An aspartate on one of the target's strands sits at the heart of this site, with aromatic side chains and arginines nearby. The target is a DUF1579 domain-containing protein from Micrococcaceae, possibly just one domain of it, and the binder is a 68-residue minibinder. All structures and outcomes here are computed predictions, and real binding may differ.

Target sequence: MAREPEPALEQLDVLVGDWETSIPGAETRGRTTFEWLEGGGFLIQRSTVERPEYPNSVSIIGATGSDGAFQQHYYDSRGVARIYDITLKDNVLTLFRDGPDWPQRFVGRFSEDGNTITARLERGTYPGGPLEHDFDMLYTRVTPQHGQIPGPVGT

Starting binder: MSEKEEKAKKIIKDFLRENPKYLGSAYLALAMLTEAFKKNGLNVTENEFYKYYQEVRAEVEKELREKQ

Here is the predicted structure of the unmutated complex.
């Protein structure tokens, strides 16, 4: 019998699709896609950046068993591997890791129509320490949609 | 201090002196410096870079304040 997606993962359906990414401080653009893995148990994220100085990446996102809590396993073309804790609440997407060496946080806010995410990346120098701004990102849907995207129910 | 660390920090320091806008972003600085490390035969990991960058940034910021 087919297993339905975890109810918490339905919240991430707002990410699904094709996005142009912009990194204004790097004067470059990229592409990010989110799509459900067959069976709906994981969201797959792939990102590319036009300038070769910046890494391409793939990530797998899944539920952690707590309401509204997810985890991203991130891998990039530099050989970097990371795990981020994810929350999505009140149209704010947050990815965070406290270590093991130094903390990093992504904070992105969806526009009301769900077609843009305005985000900042922050970093610190030691676990538990203060974070400072590092760079900004902007995500814009390649094919805009009207209103909130329904969850994975009925997909 | 290892020879790799000494060489990497010199590369970062020279870059930040010439390009002070990168004092504000370790991510952007690393992207610009990756090829320079390769050309100098240095295998600098992201964690190593970040540690070196923090120390060098503090030194360059101090230099700029003292020039003012």
């Amino acid at each position: 019998m087919a297993r339905e997606p975890e109810p918490a993962l339905e919240q991430l359906d707002v990410l699904v699709g094709d996005w142009e990414t912009s990194i204004p401080g790097a004067e470059t653009r990229g592409r990010t896609t989110f799509e459900w893995l067959e069976g709906g148990g994981f969201l797959i994220q792939r990102s590319t950046v036009e300038r070769p100085e910046y890494p391409n990446s793939v990530s797998i996102i899944g539920a952690t068993g707590s309401d509204g809590a997810f985890q991203q396993h991130y891998y990039d073309s530099r050989g970097v591997a990371r795990i981020y804790d994810i929350t999505l609440k009140d149209n704010v997407l947050t990815l965070f890791r406290d270590g093991p060496d130094w903390p990093q946080r992504f904070v992105g806010r969806f526009s009301e129509d769900g077609n843009t995410i305005t985000a900042r990346l922050e970093r610190g120098t030691y676990p538990g320490g203060p974070l400072e701004h590092d760079f900004d990102m902007l995500y814009t849907r390649v094919t805009p949609q009207h209103g909130q995207i329904p969850g994975p129910v009925g997909t | 201090m290892s020879e790799k660390e000494e060489k990497a920090k010199k590369i970062i320091k020279d870059f930040l002196r010439e390009n002070p806008k990168y004092l504000g972003s370790a991510y952007l600085a690393l992207a610009m410096l990756t090829e320079a490390f390769k050309k100098n035969g240095l295998n600098v990991t992201e964690n190593e870079f970040y540690k070196y960058y923090q120390e060098v940034r503090a030194e360059v910021e101090k230099e700029l304040r003292e020039k003012q």

That aspartate is target D134, and it hydrogen bonds to binder S25 and the backbone of A26 and Y27. The binder's helix 3 lies against target E53 and Y54, while its helix 4 runs past R82, D101, W102 and R123. The starting design is the initial running best.

The first variant combines A26L, Y27A and N47D, and predicted affinity falls. Originally, binder A26 rests on target R123, Y27 on Y54 and F135, and N47 hydrogen bonds to D101 and W102. The variant has no reliable placement on the target. Losing the aromatic ring or crowding position 26 could be responsible, but the swaps cannot be separated.

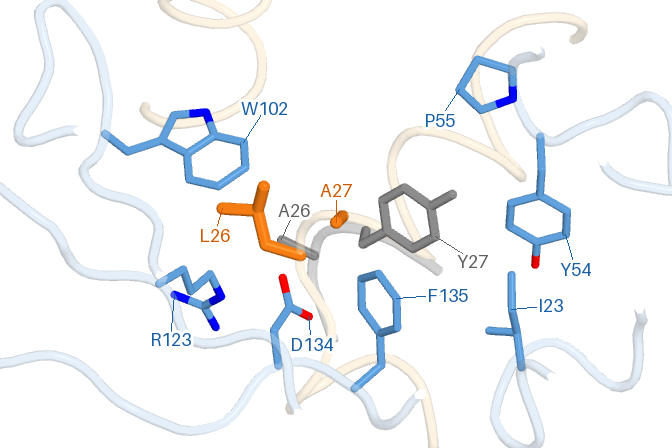
Y27A and A26L near target Y54, R123, D134 and F135, with old side chains in gray, new ones in orange and target residues in blue. Here and below, any dashes link polar atoms that lie close in one sampled model; the description keeps to bonds found in a majority of the models.

With E46Y, N47D and Y50Q, the binder is predicted to bind much more weakly. On helix 4, E46 normally forms salt bridges with target R78 and R82 and touches V80, while Y50 lies against W102 and R123. The new contacts are too uncertain to read, and no single swap can be blamed from this variant.

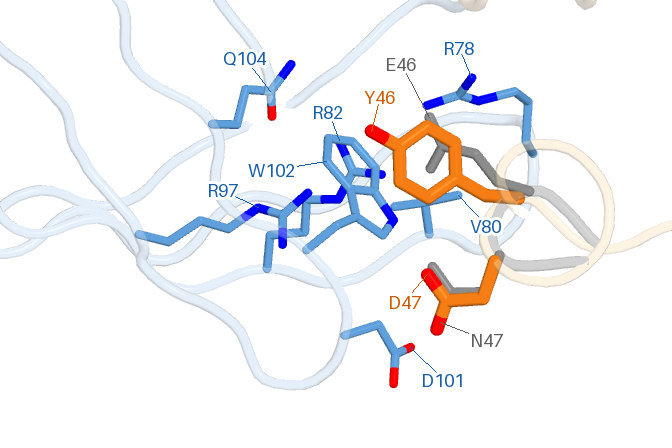
E46Y and N47D, overlaid on the earlier pose, near target R78, R82, D101 and W102.

Pairing S25I with L28Q is predicted to destabilize the complex severely. Binder S25, in the loop before helix 3, hydrogen bonds to both the side chain and the backbone of target D134, and L28 covers target G25, A26 and Y54. No dependable pose emerges. Plausibly, isoleucine lacks a needed hydroxyl, glutamine is too polar for its patch, or both.

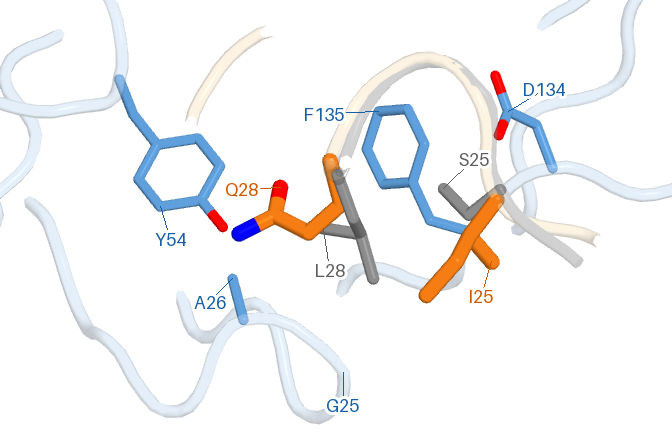
L28Q and S25I, overlaid on the earlier pose, near target G25, A26, Y54 and D134.

A26K on its own makes predicted affinity fall sharply. The binder's alanine sits against target R123 while its backbone bonds to D134, and the lysine variant cannot be docked with confidence. A long, positive side chain probably fits badly so close to an arginine, even with an aspartate nearby.

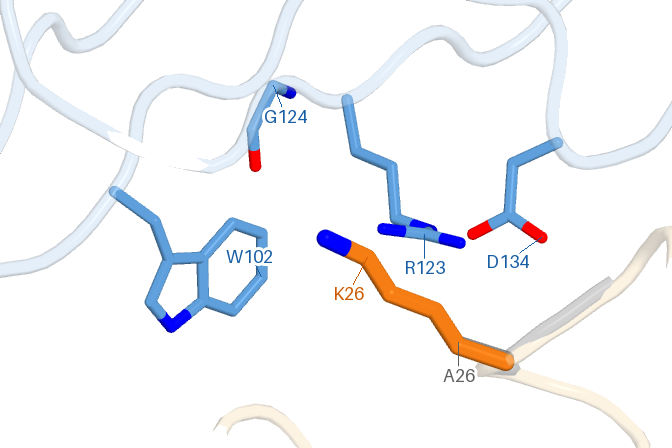
A26K, overlaid on the earlier pose, near target W102, R123 and D134.

Next come S25I and R57K, which are predicted to weaken binding greatly. Binder R57, on helix 4, forms a salt bridge with target E132 and lies near the like-charged R123. The pose is again uncertain. Since lysine keeps the charge, I suspect the loss of the serine's bonds to D134 more, though neither swap is isolated.

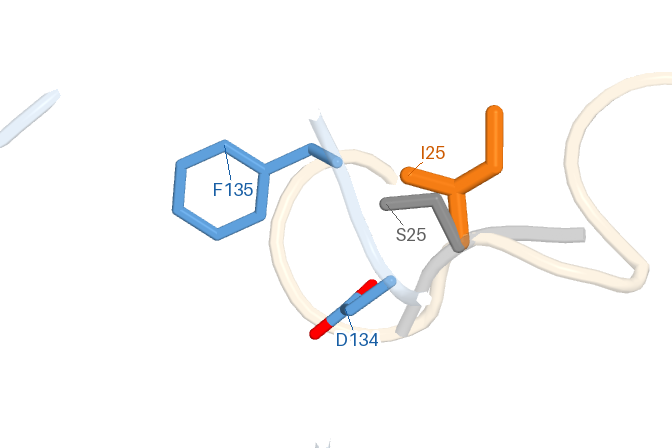
S25I, overlaid on the earlier pose, beside target D134 and F135.

Taken alone, E46Y is predicted to destabilize the complex heavily. It replaces the binder's carboxylate facing target R78 and R82 with a bulky neutral ring, and no convincing pose remains. The arginines likely need their acidic partner. This swap could also account for the earlier result with N47D and Y50Q.

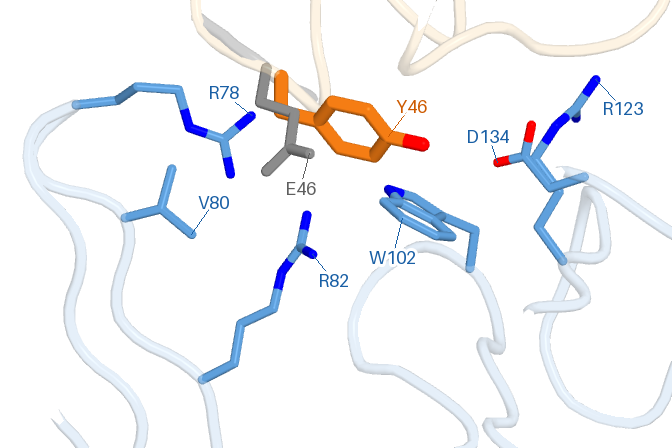
E46Y, overlaid on the earlier pose, near target R78, V80, R82 and W102.

For L30V, E46L and R57Y together, predicted affinity drops steeply. Binder L30 only grazes target R78, but the other swaps remove the charges that pair with R78, R82 and E132. Those are the likelier cause, although there is no trustworthy pose to check.

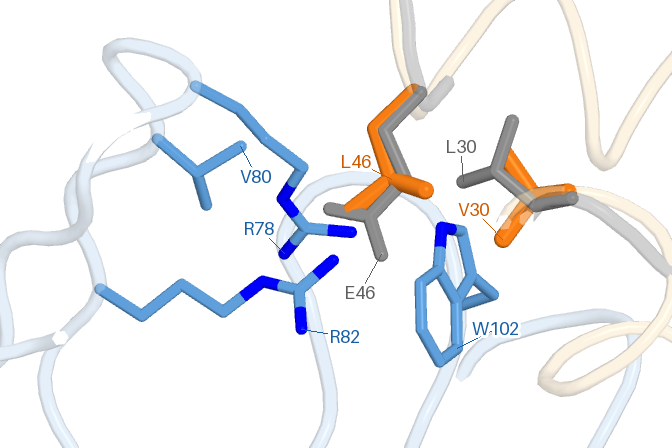
E46L and L30V, overlaid on the earlier pose, near target R78, V80 and R82.

A variant carrying L30N, A36V and K67Q is predicted to bind more tightly, and it becomes the running best. Binder N30 brushes target R78 much as the leucine did, while positions 36 and 67 make no consistent target contact before or after. The contacts do not explain the gain. All three swaps carry forward, and from here E46's salt bridge is with R82 alone.

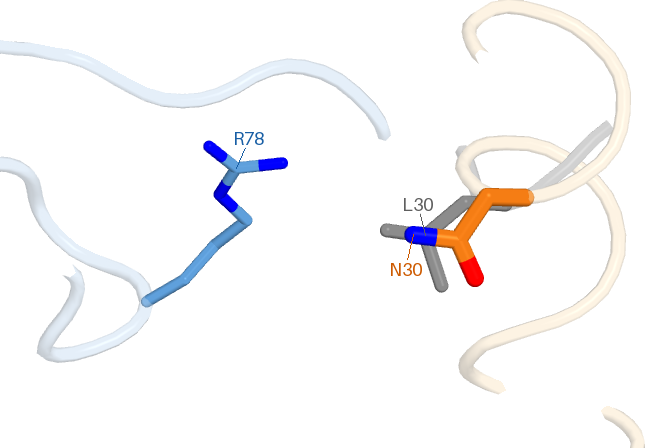
L30N beside target R78.

M32F, E46D and Q54S bring a large fall in predicted affinity. In the running best, binder M32 lies on target E53 and Y54, E46 pairs with R82, and Q54 touches T125. The variant has no well-defined pose. Aspartate keeps the charge but may be too short to reach R82, and either other swap could also hurt.

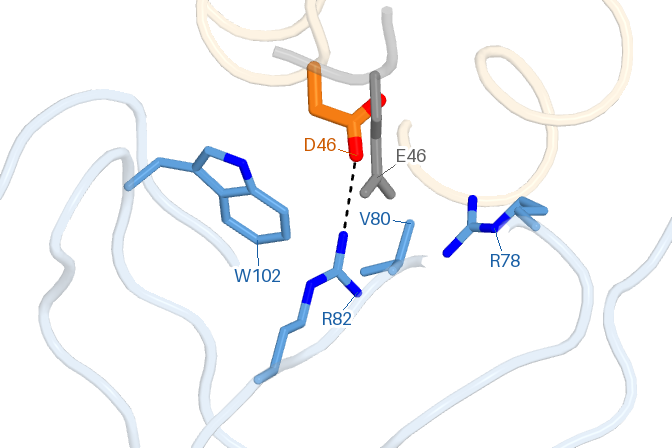
E46D near target R78, V80, R82 and W102.

The combination of K21L, M32Q and E46D is predicted to bind far more weakly. Binder K21, on helix 2, only skims target G25 and E27, so the other positions look more important. With the placement unresolved, it is unclear whether the shorter acid or the loss of methionine's nonpolar contact with Y54 costs more.

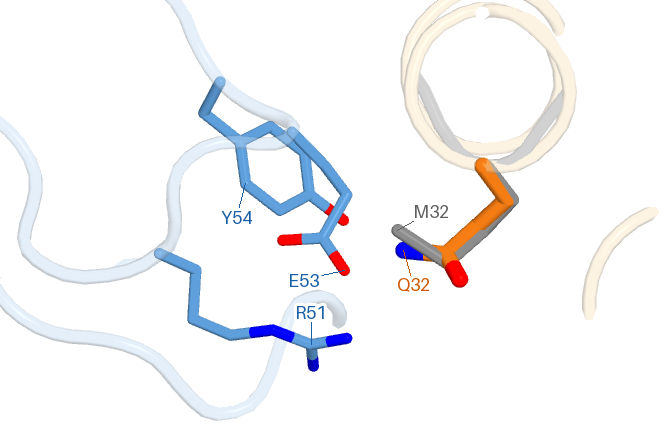
M32Q, overlaid on the earlier pose, near target R51, E53 and Y54.

Swapping in Y27R, M32W and N47Y is predicted to destabilize the complex greatly. A charge replaces the binder ring that met target Y54 and F135, and large rings replace the side chains facing E53 and D101. No credible pose results, and either the new charge or the extra bulk might be responsible.

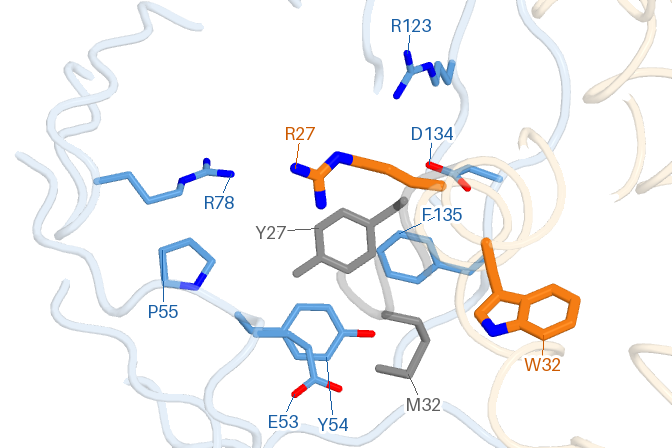
Y27R and M32W near target E53, Y54, D134 and F135.

With N47M alone, predicted affinity falls. Methionine still rests against target D101 but gives up the asparagine's hydrogen bonds to D101 and W102. Elsewhere, binder M32 loses contact with E53 and Y54, while L28 picks up F135. This suggests that a polar group at position 47 helps hold the binder in register.

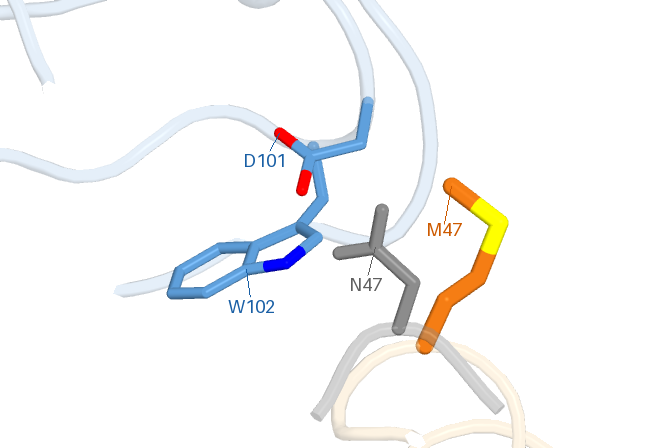
N47M beside target D101 and W102.

The variant with S25W, A31F and E46T is predicted to bind much more weakly. It removes the binder's hydroxyl at target D134 and its charge at R82, and enlarges the alanine lying against E53 and Y54. Any of these could explain the lack of a reliable pose.

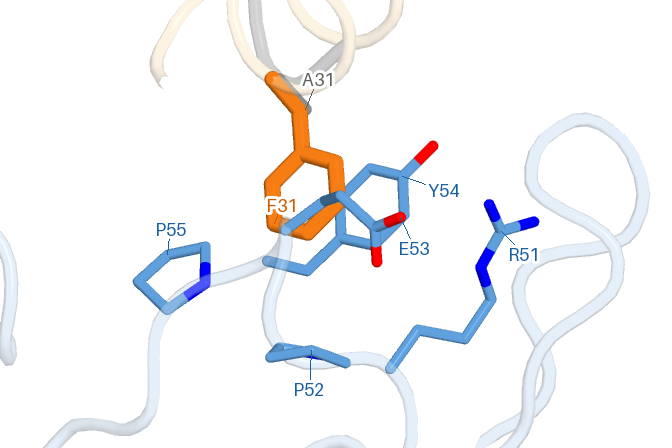
A31F, overlaid on the earlier pose, near target E53, Y54 and P55.

N47D with Q54V is predicted to stabilize the complex, and both swaps enter the running best. Binder D47 keeps the hydrogen bond to target W102 and adds a salt bridge with R82, which may outweigh having the negative D101 close by. V54 touches T125 as the glutamine did, and binder Y50 now reaches G124 and T125. The salt bridge is an appealing explanation, but the credit belongs to the pair. N47D's earlier setbacks probably came from the swaps accompanying it.

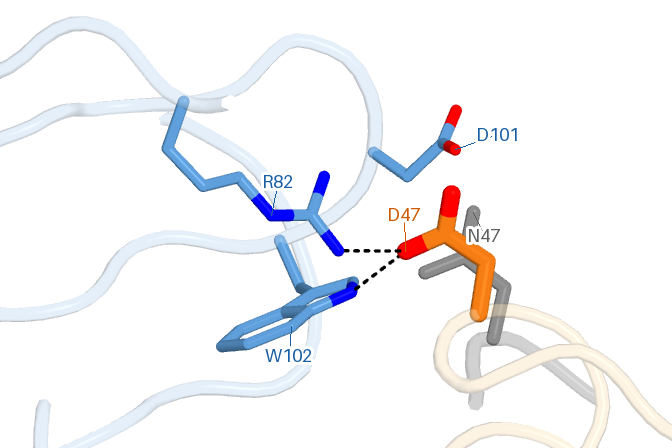
N47D among target R82, D101 and W102.

S25G sends predicted affinity down sharply, and the binder no longer has a clear pose. Glycine cannot crowd target D134, so bulk alone would not explain the results at this position. Like isoleucine and tryptophan, it lacks the serine's hydroxyl, which points to hydrogen bonding as the need. It may also loosen the loop.

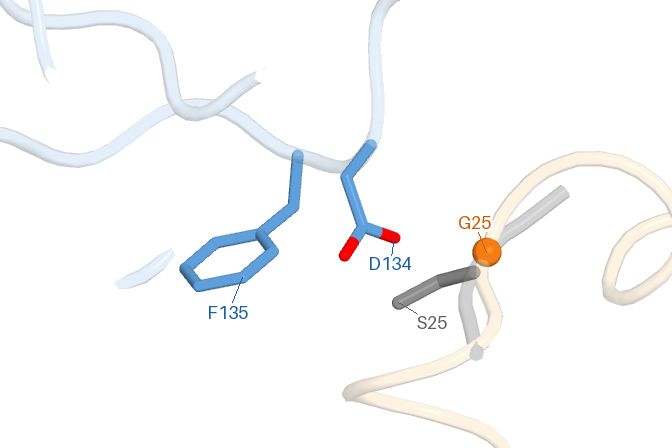
S25G beside target D134 and F135.

With Y50Q by itself, predicted affinity rises a great deal, and this variant becomes the running best. The binder's tyrosine lay across target W102, R123, G124 and T125, with a hydrogen bond to the G124 backbone. Glutamine keeps the W102 contact and hydrogen bonds to R123, while binder E46 gains contact with W102. A slimmer polar side chain seems to suit the arginine and let helix 4 settle. Its earlier appearance alongside E46Y may have masked this benefit.

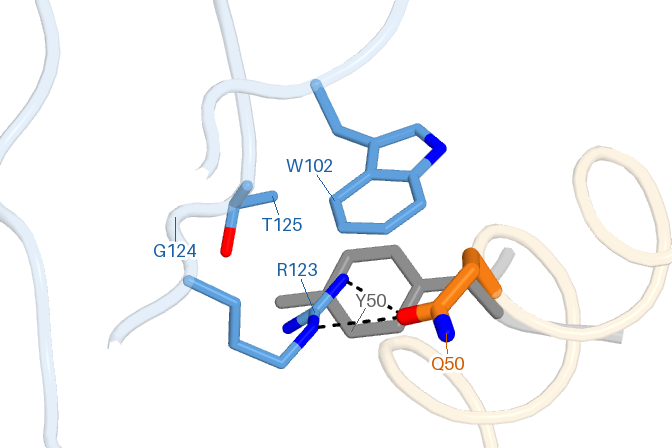
Y50Q near target W102, R123, G124 and T125.

A31F alone is predicted to destabilize the complex severely. The binder's alanine fits against target E53 and Y54, whereas phenylalanine touches Y54, P55 and R78. Binder D47 gains contact with D101, but Y27 loses P55, L28 loses Y54 and E46 loses V80. The ring probably acts as a wedge, making its own contacts at its neighbors' expense.

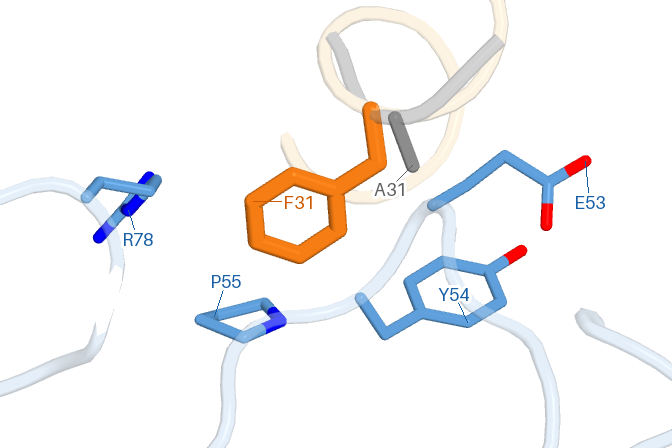
A31F near target E53, Y54, P55 and R78.

The overall best is the Y50Q variant, which carries L30N, A36V, N47D, Y50Q, Q54V and K67Q. It is predicted to bind far more tightly than the starting design, with a confidently modelled interface.

Final binder: MSEKEEKAKKIIKDFLRENPKYLGSAYLANAMLTEVFKKNGLNVTEDEFQKYYVEVRAEVEKELREQQ

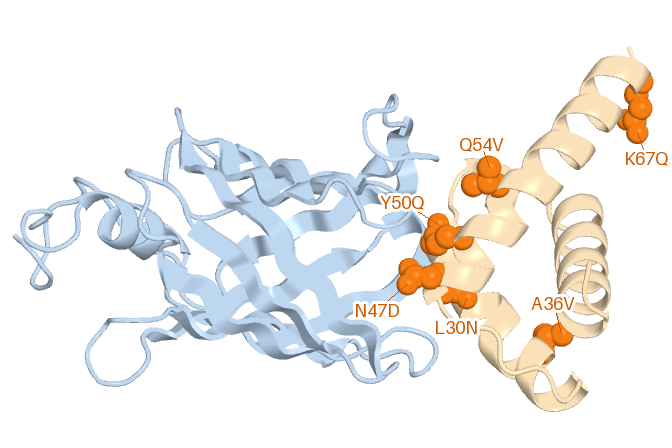
The whole final complex, with the target in pale blue, the binder in pale orange and side chains that differ from the start as orange spheres.

For this target, the predictions favor a serine at binder position 25 to hydrogen bond with target D134, and small side chains at 26 and 31, where the binder lies close to R123 and Y54. They also favor keeping binder Y27, L28 and M32 as nonpolar cover around target Y54, although those positions change only in combinations.

On helix 4, the favored pattern is glutamate at 46 and aspartate at 47 facing target R82, with glutamine at 50 against W102 and R123. Valine at 54 by target T125 and arginine at 57 by E132 complete the interface, on less direct evidence. The swaps to avoid are those that remove the hydroxyl at 25 or the glutamate at 46, put a long positive side chain at 26, add bulk at 31, or make 47 nonpolar.